The target was a PilZ domain-containing protein from Desulfobulbus, and the sequence used may represent just one of its domains.

Target sequence: MDKRQYPRIKVRNMHIDVSDGIGACSGTVHDISRSGLCLFDLPARVGRKSASYTVVVSHGDRLFKFRVRPRWQTADRLYKRMGVEIADPPARWRDYVHALEPVARRNG

The site lay mainly on strands, taking in H15, D17, V18, S19, A24, C25, S26, T54, V55, V56, S58, L63 and K65, along with the loop residues G60 and D61.

The binder was a 113-residue nanobody, numbered sequentially along its chain rather than by an antibody scheme.

Starting binder: QVQLQESGGGLVQPGGSLRLSCAASGTIFFLFPVGWYRQAPGKERELVASISSSGRTYYAESVEGRFTISRDNVKNTLYLQMNSLKPEDTAMYYCRDFLNDSWGQGTQVTVSS

Co-folded model of the target and the binder:
């Protein structure tokens, strides 16, 4: 993946709900890009059974729903961290992330 | 799939209270975020309140402190308690299951003297 085209932005108070169609869980979002998310505070069971997941990301009054694919995961002592790729990032998501990117990255 | 039925709307005076209900069939509310939206005449539909699978709530600034979202997993029902109602709260209120992107038919809330 070309890092220069997809800057990562650390976020606060952004939350995620993850479903594999059988069960669901919640976590927090540590950072985002136009095409991906880094998720914290997930239960260890997440990411074992499915190639993709339906997620709802919430940040203030903004909600985004899309499908994601796990790219990597590591277990913390009590929780799991997971990097996910958004399968088909909606324009609303890409625009939202773009507005949050650093000024130097936005050719400003 | 999921079918949603809102109820509990009506005509109420400013300062009054209403409790909206949304009964769902064919879904498991506690697995995904659910929420209430409203649409006032001439405006776009807006998110009023939501509740996540872990019970974390969100409220629009215009209703915070006055409205309370809750759910009953036994009855598979979502609620919106609306207190201190204002004329600006007049709208059609809809519940939404974010997993299926389904909307109910809505229930009208009218706040008028």
């Amino acid at each position: 993946m070309d890092k220069r085209q997809y800057p990562r932005i650390k976020v606060r108070n952004m939350h995620i709900d993850v479903s594999d169609g059988i069960g669901a869980c919640s976590g927090t979002v540590h950072d985002i890009s136009r095409s991906g998310l880094c998720l914290f505070d997930l239960p260890a069971r997440v990411g074992r059974k499915s190639a993709s997941y339906t997620v709802v990301v919430s940040h203030g009054d903004r909600l985004f729903k899309f499908r994601v694919r796990p790219r990597w995961q590591t277990a913390d002592r009590l929780y799991k961290r997971m990097g996910v790729e958004i399968a088909d990032p909606p324009a609303r998501w890409r625009d939202y992330v773009h507005a949050l990117e650093p000024v130097a990255r936005r050719n400003g | 799939q999921v079918q949603l039925q809102e109820s509990g709307g009506g005509l109420v005076q400013p300062g009054g209270s209403l409790r909206l209900s949304c009964a769902a069939s064919g879904t498991i509310f506690f697995l995904f975020p659910v929420g209430w939206y409203r649409q006032a005449p001439g405006k776009e539909r807006e998110l009023v309140a939501s509740i996540s699978s872990s019970g974390r709530t969100y409220y629009a600034e215009s209703v915070e402190g006055r409205f309370t979202i809750s759910r009953d997993n036994v009855k598979n029902t979502l609620y919106l308690q609306m207190n201190s109602l204002k004329p600006e709260d007049t709208a059609m209120y809809y519940c939404r299951d974010f997993l299926n992107d389904s909307w109910g038919q809505g229930t009208q809330v009218t706040v008028s003297s």

Every structure and binding effect described here was a computational prediction, not a measurement. Each mutant carried substitutions in the binder and was compared with the reference, the best design up to that point. The first reference was the starting binder, which could not be placed reliably on the target.

## Mutant 1

For the binder carrying L31->P in CDR1 and S54->F in CDR2, the predicted association with the target was disfavored relative to the reference. Neither molecule had a trustworthy pose, so contacts could not explain the loss. Proline restricts the backbone and phenylalanine replaces a small hydroxyl with a bulky ring, but neither could be singled out. Both were dropped.

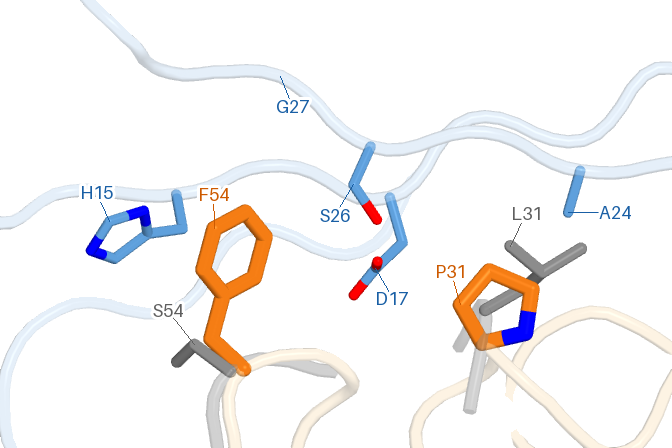
L31->P and S54->F near target D17, A24 and S26, with the old binder laid onto the new pose, old side chains gray, new ones orange and target residues blue. Throughout, dashed lines are the polar contacts of just the one model drawn; the discussion ignores those that don't recur across predictions.

## Mutant 2

With L99->K in CDR3, predicted binding stayed about where it was. A hydrophobic side chain became positively charged, but the binder still lacked a dependable placement, so the result said little about this position. Leucine stayed.

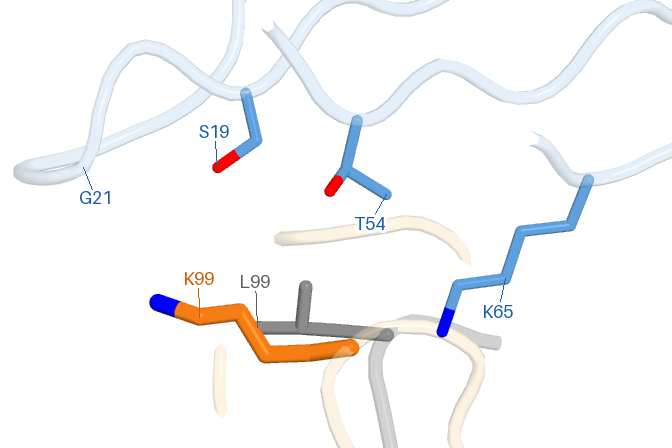
L99->K with target S19, G21, T54 and K65.

## Mutant 3

The computed outcome of Y58->A in CDR2 and F98->L in CDR3 was no real change in binding. Two aromatic rings were removed, but with the pose unresolved, this was no evidence that either was dispensable in a bound complex. Neither substitution was kept.

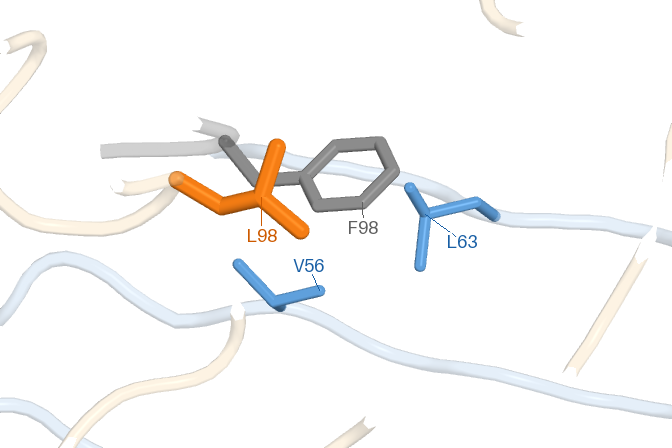
F98->L with target V56 and L63.

## Mutant 4

For Y58->H in CDR2 with N100->G in CDR3, the predicted call was no difference. Histidine offered a smaller polar ring and glycine a more flexible backbone, yet no credible pose emerged from which to read contacts. The reference stood.

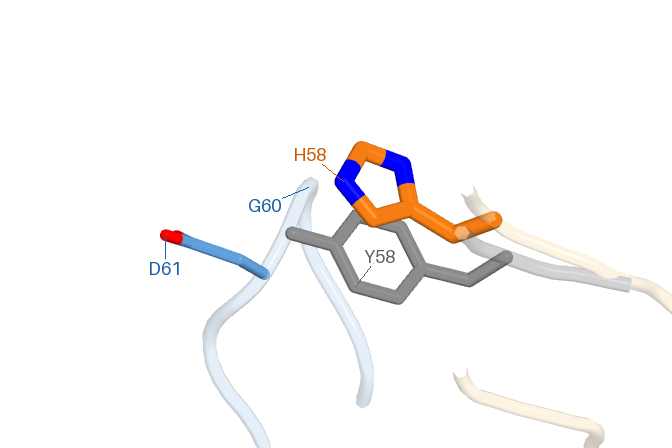
Y58->H with target G60 and D61.

## Mutant 5

Per the model, F32->S in CDR1 and S53->G in CDR2 probably left recognition of the target unchanged. Both trimmed side chains from a binder whose position remained uncertain, and neither was carried forward.

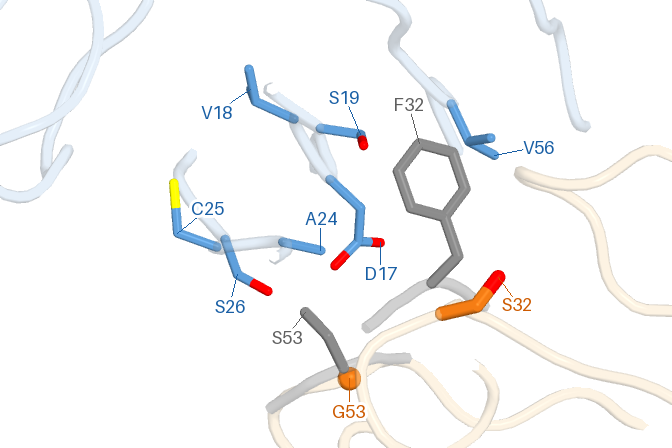
F32->S and S53->G with target D17, V18, S19, A24 and S26.

## Mutant 6

For the binder carrying Y58->H alone, the modelled association was favored over the reference. A credible pose now appeared, in which the binder's H58 lay against the target's S58 and hydrogen-bonded to it. A compact ring that can donate or accept hydrogen bonds plausibly suited this polar spot. The same substitution had brought no gain in mutant 4, so N100->G may have offset it there. This mutant became the reference.

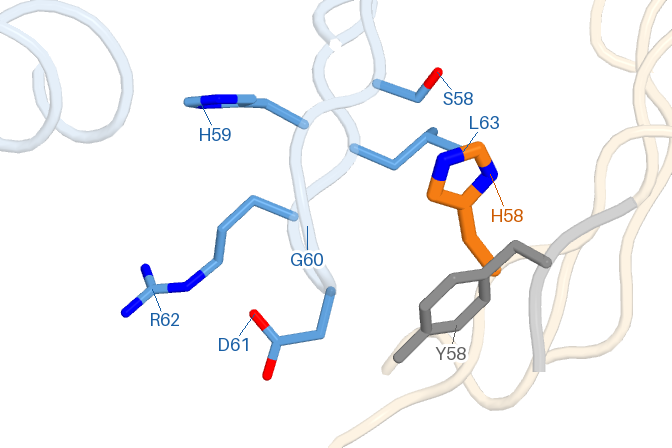
Y58->H with target S58, G60, D61 and L63.

## Mutant 7

When it came to H58->Y in CDR2 and L99->F in CDR3, predicted binding held roughly level. Tyrosine gave up the hydrogen bond to target S58 and leaned on target G60 and D61. Where leucine had only grazed target S19 and G21, phenylalanine rested against S19 and T54, and its backbone hydrogen-bonded to target K65. Meanwhile, the binder's F32 lost contact with target V18, T54 and V55. Gains and losses may have cancelled, and the reference was retained.

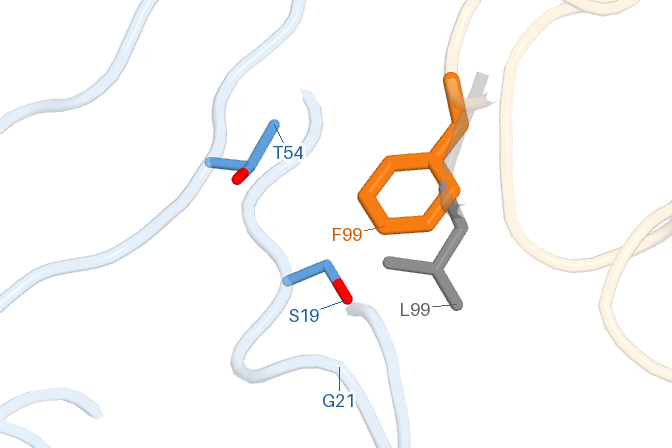
L99->F with target S19, G21 and T54.

## Mutant 8

The predicted outcome of P33->M in CDR1 and S53->A in CDR2 was a gain in binding. Methionine touched target D17 and V56, just as proline had. Alanine surrendered serine's hydrogen bonds to target D17 and S26 and merely brushed target A24. These contacts did not explain the gain, although flexible methionine may have fitted the strand surface better. Both substitutions entered the reference, with their separate contributions unknown.

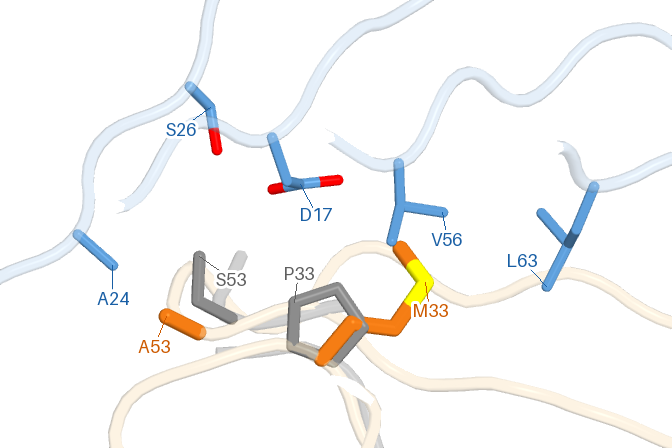
P33->M and S53->A with target D17, A24, S26 and V56.

## Mutant 9

For S52->L in CDR2, the computed call was worse. Serine had scarcely reached target D17, whereas leucine pressed against D17 and V56, and the backbones of binder A53 and S54 gained hydrogen bonds to D17. However, the binder's F32 lost target D17, V18 and S19 and met G23 instead. The added bulk apparently displaced that ring, costing more than the new contacts returned. Serine stayed.

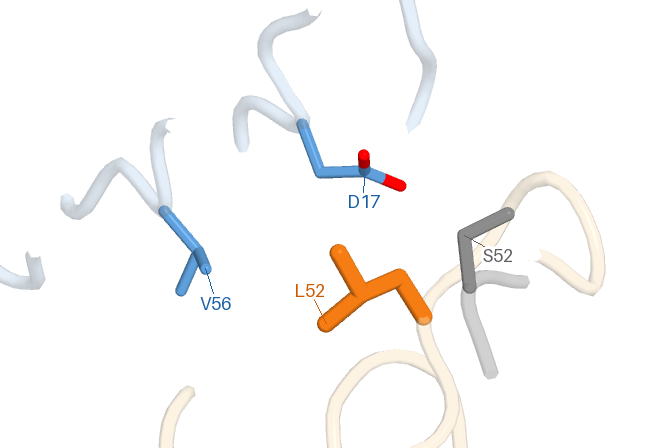
S52->L with target D17 and V56.

## Mutant 10

Per the model, F98->S in CDR3 probably impaired recognition. Phenylalanine had covered target V56 and L63 while its backbone hydrogen-bonded to target K65; serine made only glancing contact with them. The binder's framework residue L47 also lost target L63. New hydrogen bonds from binder H58 to target D61 and from the binder's L99 backbone to K65 did not compensate. This lone substitution suggested that the hydrophobic patch needed a substantial nonpolar partner, and it was rejected.

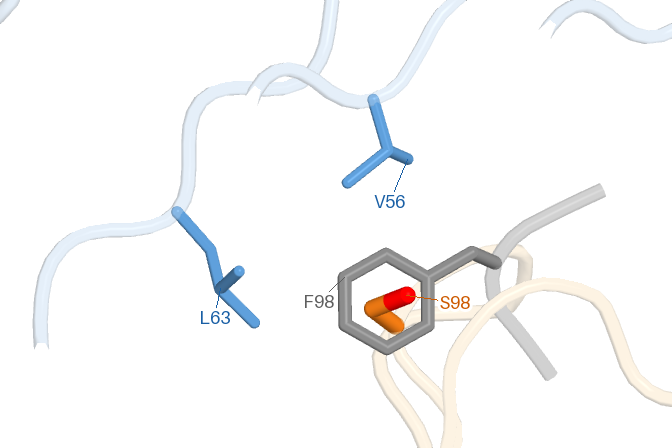
F98->S with target V56 and L63.

## Mutant 11

For the binder carrying F32->S in CDR1 and R96->G in CDR3, the predicted association was less favorable than the reference's. F32 had spanned target D17 to S19, A24 and T54 to V56, while serine only skimmed G23 and A24. Glycine removed a positive charge near target K65, which should have eased repulsion, but made no lasting contact. The pose shifted, bringing binder L99 onto target D17, S19 and A24 and taking binder F98 off target L63. Losing the ring was the likelier cause, though the pairing left this unproven. Both were discarded.

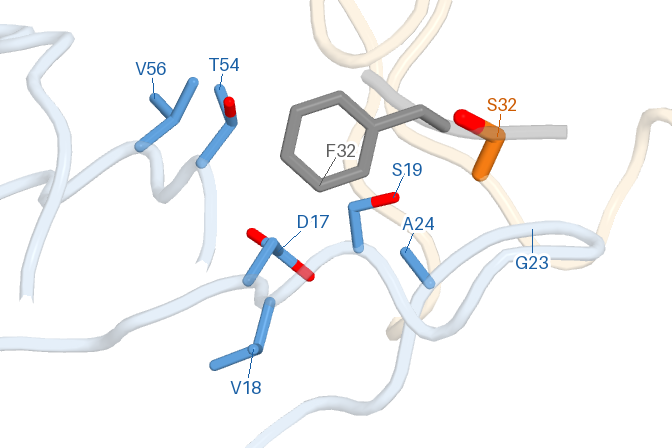
F32->S with target D17, V18, S19, A24 and V56.

## Mutant 12

With F29->I in CDR1 and F98->W in CDR3, predicted binding got better. Position 29 had no steady target contact before or after. Tryptophan preserved the contacts with target V56 and L63 and the backbone hydrogen bond to K65, and now also lay against K65. Its broad ring could plausibly cover both the hydrophobic patch and the lysine's aliphatic stem.

Elsewhere, the backbones of binder M33 and A53 gained hydrogen bonds to target D17, binder L47 reached target D61, and binder R96 no longer sat close to K65. Tryptophan seemed the likelier contributor, but an indirect effect of isoleucine remained possible. Both joined the reference.

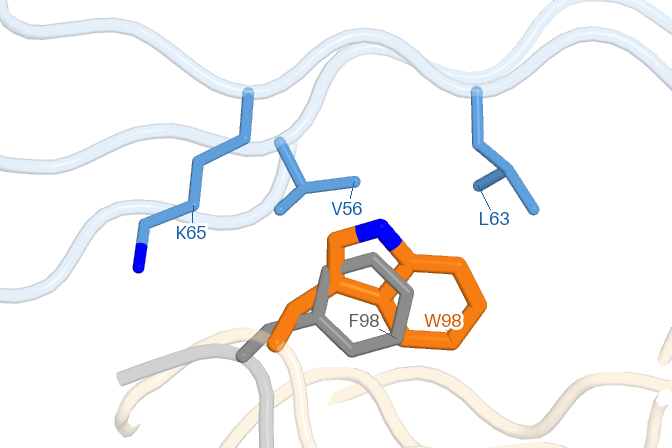
F98->W with target V56, L63 and K65.

## Mutant 13

The modelled outcome of M33->W in CDR1 and Y59->K in CDR2 was a large loss of binding. Tryptophan touched target D17, V56 and L63 as methionine had, but a side-chain hydrogen bond to D17 replaced the backbone one. Lysine lost tyrosine's slight contact with target D61. The pose moved: binder F30 settled on target I22 to A24, binder A53 lost D17 and A24, and binder L47 lost D61. The rigid ring may have been too large here, though lysine could have shared the blame. Neither was kept.

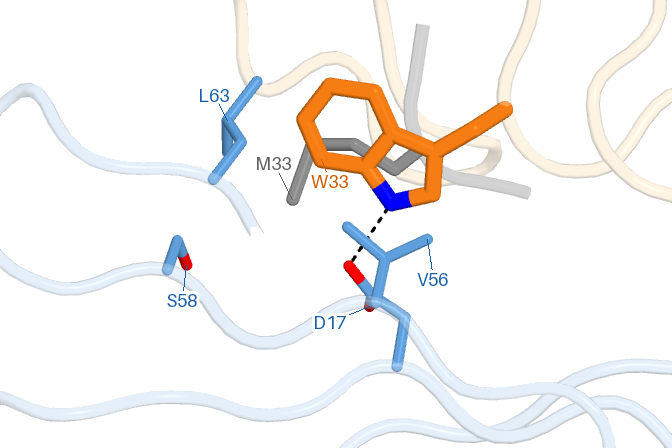
M33->W with target D17, V56, S58 and L63.

## Mutant 14

For F32->Y and M33->L, both in CDR1, the predicted call was far worse. Tyrosine lost phenylalanine's broad footprint and only grazed target S19 and G23. Leucine retained target V56 but lost L63 and D17, including the backbone hydrogen bond, and binder D101 no longer rested against target K65. An added hydroxyl and a shorter, branched side chain look conservative, but together they apparently spoiled a close fit. The reference was unchanged.

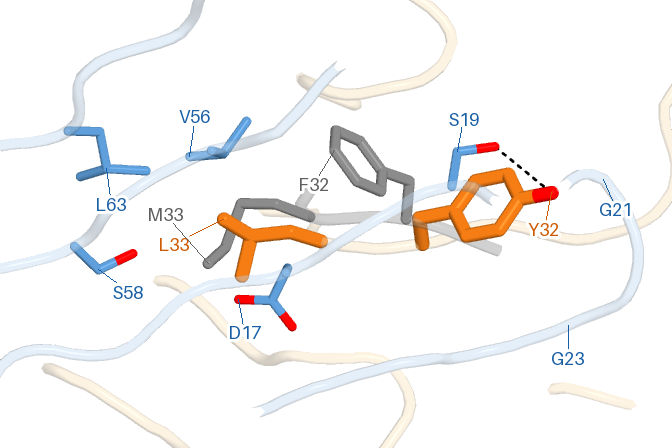
F32->Y and M33->L with target D17, S19, G23, V56 and L63.

## Mutant 15

Per the model, A53->F in CDR2 and W98->A in CDR3 probably impaired recognition severely. Phenylalanine kept target A24 but lost C25 and the backbone hydrogen bond to D17. Alanine at 98 held only target V56, giving up L63 and K65. Binder M33 also lost its packing against D17 and V56, and binder S54 its backbone bond to target S26. Shrinking position 98 echoed mutant 10, while bulk at 53 may have pushed CDR2 away. Both were rejected.

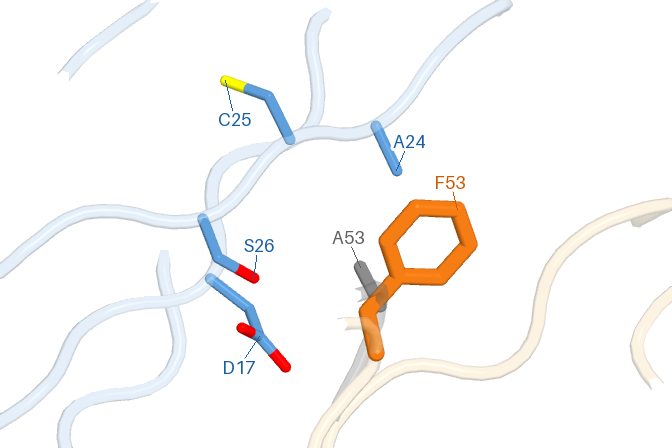
A53->F with target D17, A24, C25 and S26.

## Mutant 16

For the binder carrying L31->R and F32->W in CDR1, the computed association was disfavored relative to the reference. Arginine, like leucine, just brushed target A24. Tryptophan retained most of phenylalanine's footprint, exchanging target V18 for T54. Such small contact changes did not clearly explain the loss, and neither substitution was adopted.

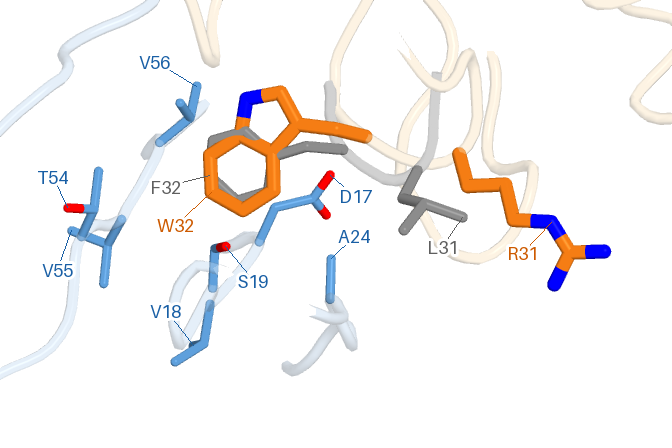
L31->R and F32->W with target D17, V18, S19, A24, T54 and V56.

## The final design

The best design was mutant 12, carrying F29->I, P33->M, S53->A, Y58->H and F98->W. It was predicted to bind far better than the starting binder, with moderate confidence in the interface.

Final binder: QVQLQESGGGLVQPGGSLRLSCAASGTIIFLFMVGWYRQAPGKERELVASISASGRTHYAESVEGRFTISRDNVKNTLYLQMNSLKPEDTAMYYCRDWLNDSWGQGTQVTVSS

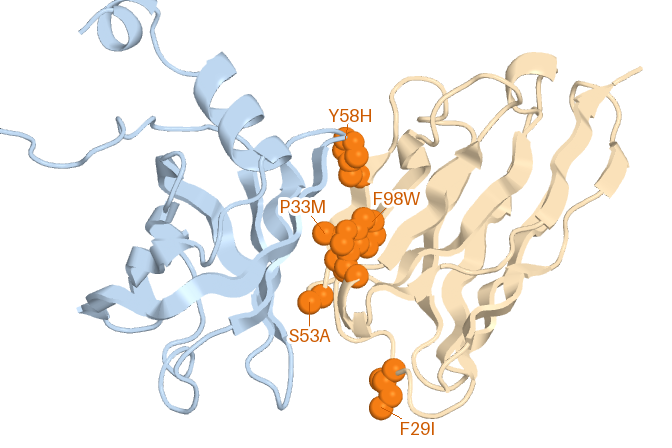
The whole final complex, with the target pale blue, the binder pale orange and side chains that differ from the start shown as orange spheres.

## What the target wanted

The predictions favored two aromatic anchors on the binder: F32 across the target strands around V18, A24 and V56, and a large ring at 98, tryptophan in the best design, over target V56, L63 and K65. Flexible M33 and framework L47 added to the cover on target L63.

In CDR2, they favored small residues at 52 and 53, with the backbones of binder A53 and M33 hydrogen-bonding to target D17. Histidine at 58 helped on its own, and in the final design it hydrogen-bonded to target D61 and the G60 backbone. Binder S54 bonded to target S26, binder R56 to target H15, and binder D101 formed a salt bridge with target K65, though none of these was tested alone.

The clearest things to avoid were bulk at 52 and a small polar residue at 98. Replacing F32 or M33, or enlarging A53, was also disfavored once a pose existed, although only paired substitutions supported this. Extra contacts brought no predicted benefit when they came at the expense of the F32 footprint.